Designing a nanobody against LptE

Target, the LPS-assembly lipoprotein LptE from Oceanospirillum: MFRIITKGSAAVLLALLVSSCGFQLRGSAGFPAELSPLHLSSQANTLYNALSTQLRQGGVVLDDQTENAHWRLWLSEVRHSKKQTTYTSGASSYDLQSEVDFQLLNKAGKAVTALRTLRTSRTYTSNDNLYSEASDIAALRFEMERDLASRISRQLSQTQLPKPEQDQP

Starting binder, a nanobody: QVQLQESGGGLVQPGGSLRLSCIASGRTSSIFSMGWFRQVPGKERTFVSGIYSSVGFTYYVNSVKGRFTISRDRAKNTVYLQMNSLKPEDTAVYYCAAKGLTSAKLYWGQGTQVTVSS

Backbone model:
């Protein structure tokens, strides 16, 4: 009686192992364990909510106090620009750009990565009445900041960090 | 082309609630934003609230913040405006509008009357 159970279990386990390789490569953004605990600088930064959510969902332990964290992620303010590109009767077109600088620091405040700048852009055409331009641009900037946060998260997931005991003799 | 159909207007007492609906049909994949405007007779249409299809971002003018909630049912191509704590000043014809990202064209519904009477 147990032979049927044993044979079925082995086949199912083997099939699951083969199937899961593709999903692991696409569905899981593992962060290095050495990234935790992390202090994410400046709660007033407009990226803070999106970035902290993505980091926590990926298993990074965030700490509000720098002395409790092994690393600090420094962020500049997000820099927005709007350049009018064309004029037509009843419409203006814009190039919207957002950028941010970021760098990982150790507990002593020394850089452990190069300073990096990320940029994203969108195009937008307004109506001459401008009834919703401010609202539309705010929505696009919200989308662009989420894009920047995702790119920072991806770069952090690929960062090579020393283990917490790297100064061990 | 996009066609918009509003419903849900009516007569309510101050402090009451109404829920407006706007069903979009046609080339709805081109829509970037949908929203609500209102017009008092003899005055221009004014923006009330907007919702953005790709990110769930919502926007309200100050006079309706905390009282009105805009939402969307993507499966029905429908945008709602839940209006609570209604005041006589909210009396107007309410219009649904839609716009694409890279086009200045606005699409309008026919409007629905909201009357708040004391």
């Amino acid at each position: 009686m147990f032979r049927i159970i044993t044979k079925g279990s082995a086949a199912v386990l083997l099939a699951l192992l083969v199937s899961s390789c593709g999903f692991q490569l696409r569905g899981s953004a593992g962060f290095p364990a050495e990234l935790s605990p992390l202090h994410l600088s400046s709660q007033a930064n407009t990226l803070y909510n999106a970035l902290s959510t993505q980091l926590r969902q990926g298993g990074v332990v965030l700490d509000d106090q720098t002395e409790n964290a092994h690393w600090r992620l420094w962020l500049s303010e997000v820099r927005h620009s709007k350049k009018q590109t064309t004029y037509t009767s009843g419409a203006s077109s814009y190039d919207l750009q957002s950028e941010v600088d970021f760098q990982l620091l150790n507990k002593a405040g020394k850089a452990v990565t190069a300073l990096r700048t990320l940029r994203t852009s969108r195009t937008y055409t307004s109506n001459d009445n401008l009834y919703s331009e401010a609202s539309d641009i705010a929505a696009l900037r919200f989308e662009m900041e989420r894009d920047l946060a995702s790119r920072i998260s991806r770069q952090l997931s690929q960062t090579q960090l020393p283990k917490p005991e790297q100064d061990q003799p | 082309q996009v066609q918009l159909q509003e419903s849900g207007g009516g007569l309510v007492q101050p402090g009451g609630s109404l829920r407006l609906s706007c069903i979009a049909s046609g080339r709805t994949s081109s829509i970037f934003s949908m929203g609500w405007f209102r017009q008092v007779p003899g005055k221009e249409r004014t923006f009330v609230s907007g919702i953005y299809s790709s990110v769930g971002f919502t926007y309200y003018v100050n006079s309706v913040k905390g009282r009105f909630t805009i939402s969307r049912d993507r499966a029905k191509n429908t945008v709602y405006l839940q209006m609570n704590s209604l005041k006589p000043e909210d009396t107007a014809v309410y219009y649904c509008a839609a716009k694409g990202l890279t086009s200045a064209k606005l699409y309008w519904g026919q409007g629905t009357q909201v009357t708040v009477s004391s």

The target site comprises a strand (T123 to T125), a loop (N127 to S132) and a helix face (S135 to R146). Numbering is sequential along each chain, not by an antibody scheme. However plausible they look, all structures and binding effects here are computed, not measured. Each candidate carries swaps in the binder and is compared with the parent, the best design so far.

1. What does K99Y do in CDR3, where the lysine hydrogen-bonds to the backbone of target T125 and rests against S126?

Result: The candidate is far less likely to bind, by the model, and has no reliable pose. A rigid, uncharged ring probably cannot replace the lysine's flexible reach.

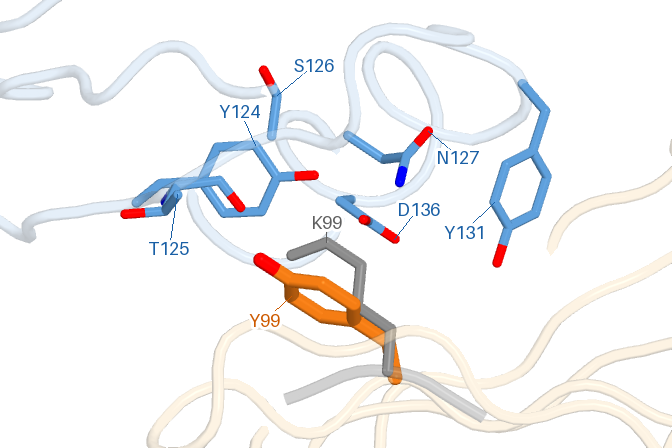
K99Y on the parent's pose near target T125 and S126, with the old side chain gray, the new orange and target residues blue. Dashes in these pictures mark polar contacts in a single prediction; only those that persist from model to model count as bonds in the text.

2. How does A104P fare, given that this CDR3 alanine touches target A91 and hydrogen-bonds through its backbone to N127?

Result: Predicted stability is about the same, and the parent stays. Proline keeps both contacts and adds T125, so the loop seems to accommodate its ring without profit.

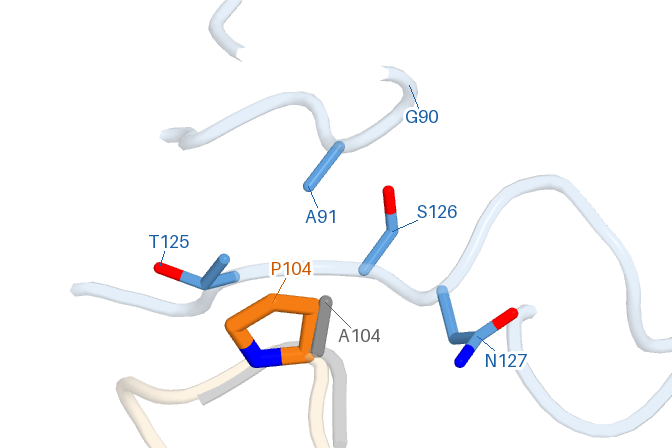
A104P beside target A91, T125 and N127.

3. What about K99R, another swap of the lysine that meets target T125 and S126?

Result: By the model, binding is about as likely, so lysine stays. Arginine trades those contacts for packing on target Y131 and a salt bridge with D136. A long, positive side chain appears to suit this position.

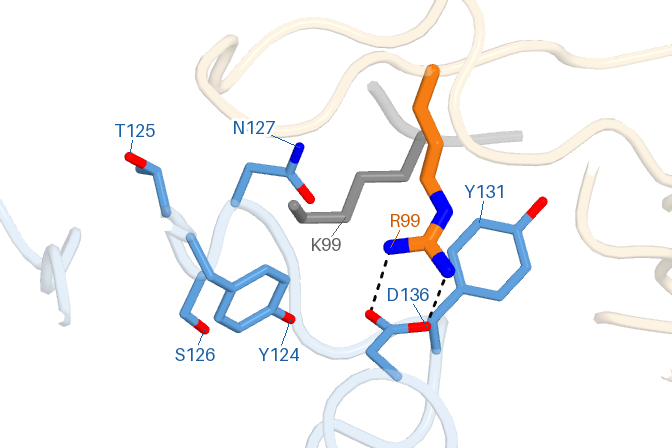
K99R with target T125, Y131 and D136.

4. What follows from T102F, at a CDR3 threonine that only grazes target T123 and T125?

Result: No real change in stability is predicted, and the swap is left behind. The ring lies against T123, but binder L106 loses target N127, perhaps offsetting any gain.

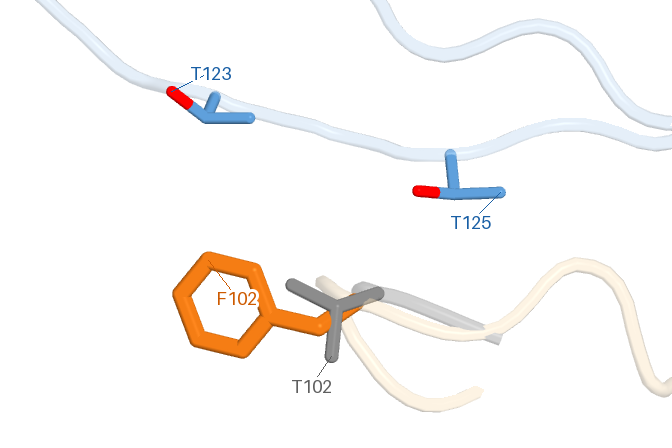
T102F next to target T123 and T125.

5. How do K99L, A104P and L106Q act together in CDR3, where the old residues contact target T125 and S126, A91 and N127, and N127, respectively?

Result: The trio is predicted to destabilize the complex greatly, leaving no dependable pose. Proline was tolerated alone, so suspicion falls on the lost charge at 99 or the glutamine at 106.

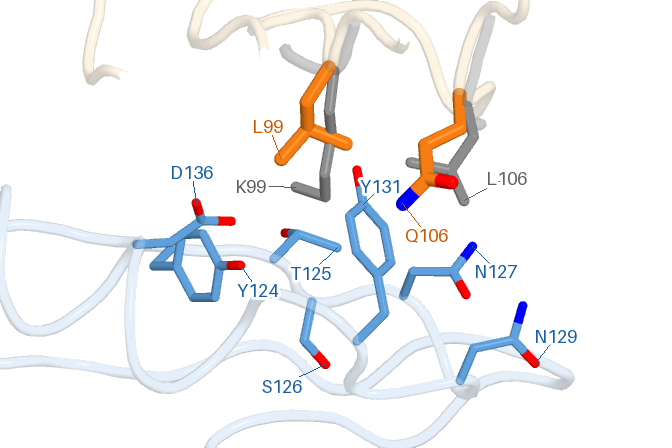
K99L and L106Q on the parent's pose near target T125 and N127.

6. What happens with F32V, Y52E and Y59D? In CDR1, F32 covers target D136 and L140. In CDR2, Y52 hydrogen-bonds to target S135 and D136 and touches A139, while Y59 leans on S135.

Result: Binding becomes far less likely, by the model, with no trustworthy pose. Removing three rings and placing acids near target D136 could both hurt, but the effects cannot be separated.

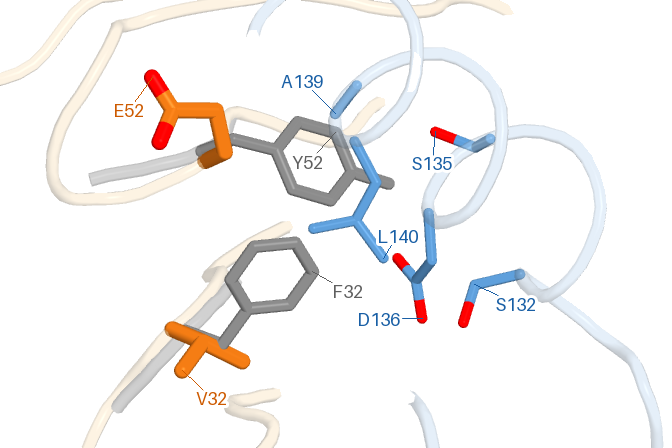
Y52E and F32V on the parent's pose near target S135, D136 and L140.

7. What if F57S joins K99R and A104P? F57 in CDR2 sits on target A138, A139 and F142, while K99 and A104 contact the stretch from T125 to N127.

Result: This set is predicted to destabilize the complex, and its pose is uncertain. The other swaps were each neutral alone, which points to the lost hydrophobic ring at 57, though the combination could also matter.

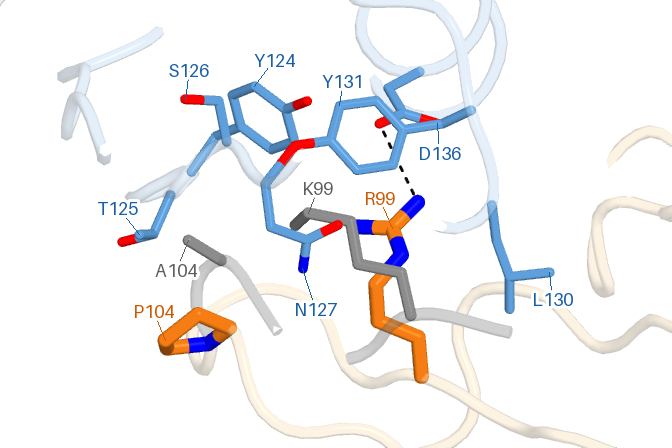
K99R and A104P near target T125, N127 and D136.

8. What is the effect of F32R, replacing the ring against target D136 and L140?

Result: The model makes this candidate less likely to bind and cannot place it confidently. Arginine could in principle pair with D136, but nonpolar cover for L140 seems to matter more.

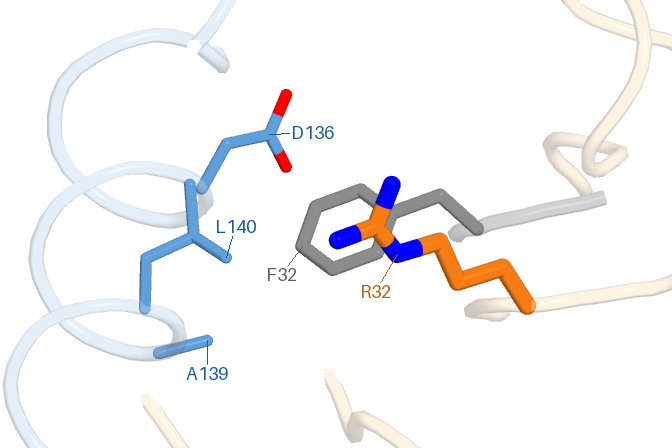
F32R with target D136, A139 and L140.

9. Where do S33Y, Y52L and A104G lead? S33 in CDR1 brushes target D136, Y52 bonds to S135 and D136, and A104 meets A91 and N127.

Result: A large destabilization is predicted, with no settled pose. Leucine cannot make tyrosine's side-chain hydrogen bonds, but crowding at 33 or a looser CDR3 may contribute too.

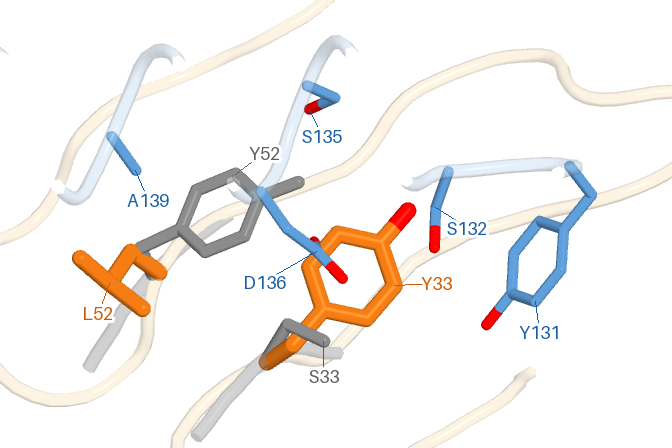
Y52L and S33Y on the parent's pose near target S135 and D136.

10. And F57Y with K99L and L106F? The old residues touch the target helix around F142, the T125 backbone and N127, respectively.

Result: By the model, this candidate is much less likely to bind, and no clear pose emerges. Both sets containing K99L fare badly, consistent with a need for charge there, though neither isolates it.

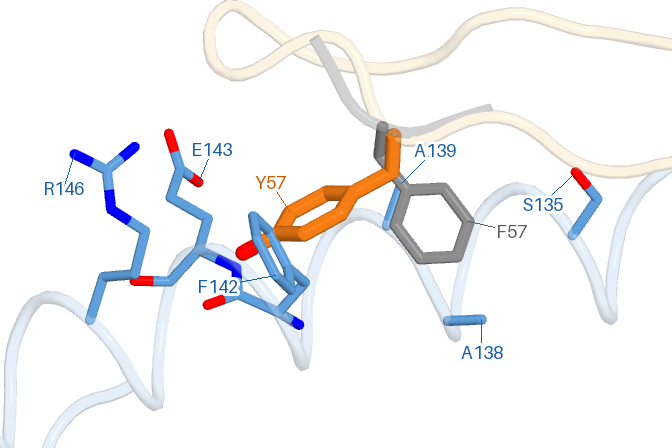
F57Y on the parent's pose near target A138, A139 and F142.

11. What does G56P do to a CDR2 glycine with no steady target contact?

Result: The swap is predicted to stabilize the complex, and the candidate becomes the parent. Proline packs against target F142, and binder V55 reaches A139, although Y52 gives up a hydrogen bond to S135. Added nonpolar contact and a stiffer loop are plausible reasons.

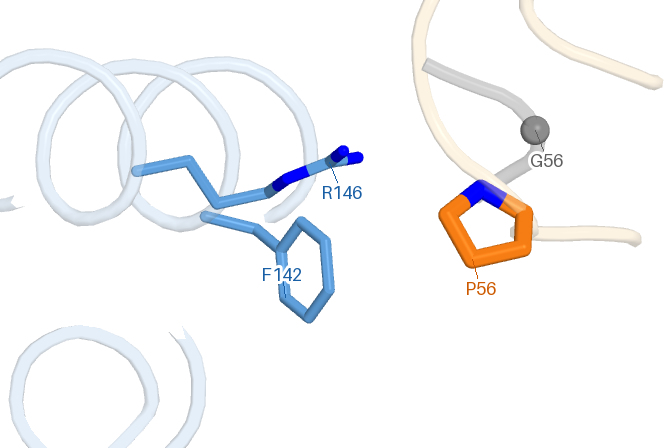
G56P beside target F142 and R146.

12. How does Y52Q fare, replacing the tyrosine that hydrogen-bonds to target S135 and D136 and rests on A139?

Result: Binding is less likely, by the model. Glutamine retains only A139, while binder V55 loses target E143, and P56 and F57 both come off F142. The tyrosine seems to seat all of CDR2 on the helix.

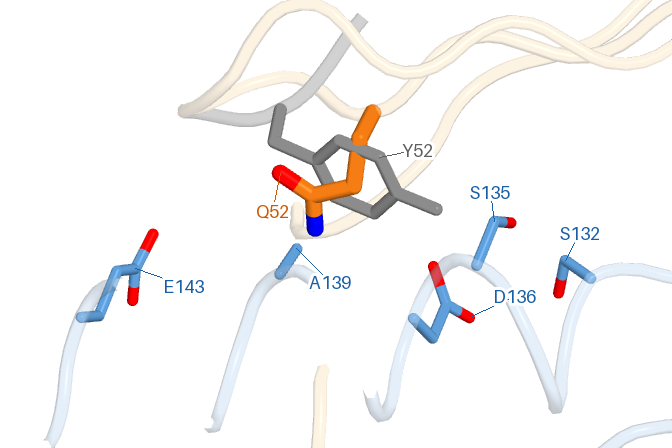
Y52Q with target S135, D136 and A139.

13. What comes of A104D, where the alanine now only skims target A91 and T125 to N127?

Result: Predicted to stabilize the complex, this candidate takes over as parent. D104 hydrogen-bonds to target N127 through its backbone, Y52 regains its S135 bond, and binder K99 and L106 reach target Y124 and D128. The contacts show no role for the acid itself, so a small loop shift may be responsible.

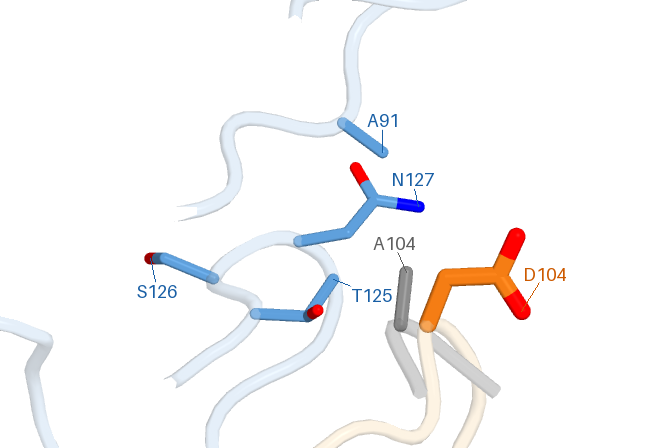
A104D near target A91, T125 and N127.

14. What does Y52E do alone, at the tyrosine contacting target S135, D136 and A139?

Result: It is predicted to destabilize the complex severely, and no reliable pose remains. Like glutamine, glutamate lacks the ring, and repulsion from D136 probably adds to the cost.

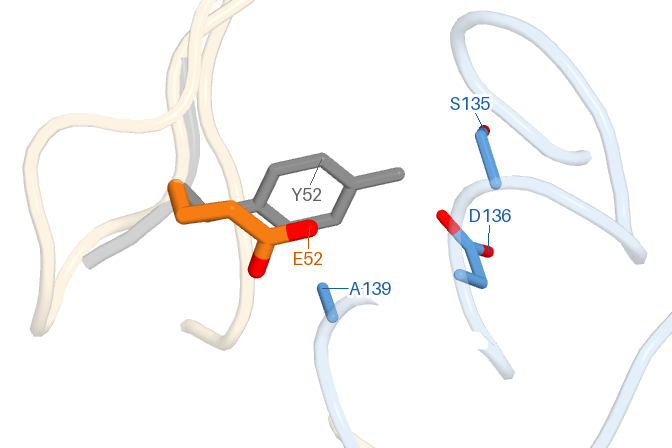
Y52E on the parent's pose near target S135, D136 and A139.

15. How do Y59H, D104A and L106R combine? Y59 touches target Y131 and S135, D104 bonds through its backbone to N127, and L106 lies against D128 and L130.

Result: The candidate is more likely to bind, by the model, and is the new parent. H59 keeps its packing and adds a hydrogen bond to S135, while the restored A104 keeps the N127 bond. R106 forms a salt bridge and hydrogen bonds with D128 and still touches L130. That charge pairing is an attractive explanation, but no single swap can be credited.

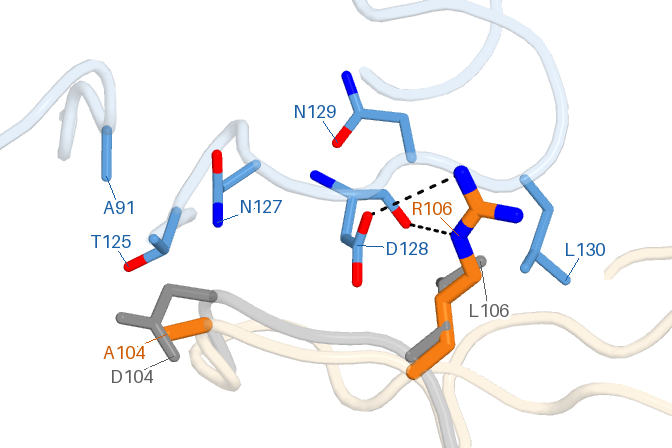
L106R and D104A near target N127, D128 and L130.

16. What about I31T, at a CDR1 isoleucine that makes no lasting target contact?

Result: The model finds binding far less likely. Threonine gains a hydrogen bond to target E143, but binder F32 leaves D136 and L140, and F47 leaves L130. Isoleucine may support the loop shape that holds F32 in place.

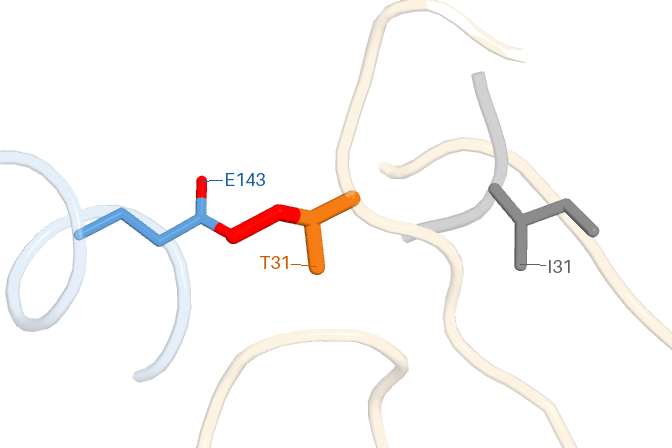
I31T beside target E143, with the old binder laid onto the new pose.

17. What does S54F change, where the CDR2 serine's backbone hydrogen-bonds to target R146?

Result: Predicted stability hardly moves, and the parent is kept. The ring only grazes E143 and R146, the hydrogen bond disappears, and binder F57 loses target A138. Extra bulk seems to offer little at this edge.

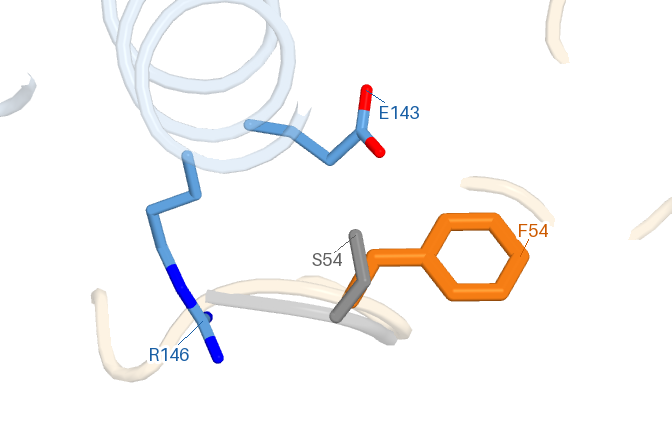
S54F near target E143 and R146.

The best design is candidate 15, carrying G56P, Y59H and L106R, with position 104 back to alanine. By the model, it is far more likely to bind than the start.

Final sequence: QVQLQESGGGLVQPGGSLRLSCIASGRTSSIFSMGWFRQVPGKERTFVSGIYSSVPFTHYVNSVKGRFTISRDRAKNTVYLQMNSLKPEDTAVYYCAAKGLTSAKRYWGQGTQVTVSS

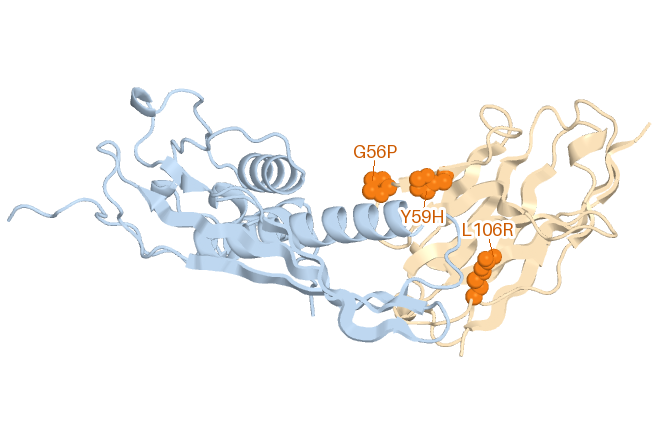
The final complex, with the target pale blue, the binder pale orange and side chains that differ from the start as orange spheres.

What does this target want from a binder? On its helix, the predictions favor tyrosine at binder position 52 for hydrogen bonds to target S135 and D136, and phenylalanine at 32 over L140. Nonpolar V55, P56 and F57 gather around target F142, and histidine at 59 suits S135.

Along the target's strand and loop, they favor backbone hydrogen bonds from binder L101, T102 and A104 to T125 and N127. They also favor a long, positive side chain at 99 and, with less direct evidence, arginine at 106 facing target D128. Framework residues F37 and F47 cover target L130, with F47 also on Y131.

The predictions argue against removing the rings at binder positions 32, 52 and probably 57, placing an acid at 52, or losing the charge at 99. Threonine at 31 is also disfavored despite its added hydrogen bond, and aromatic bulk at 54 or 102 brings no expected gain.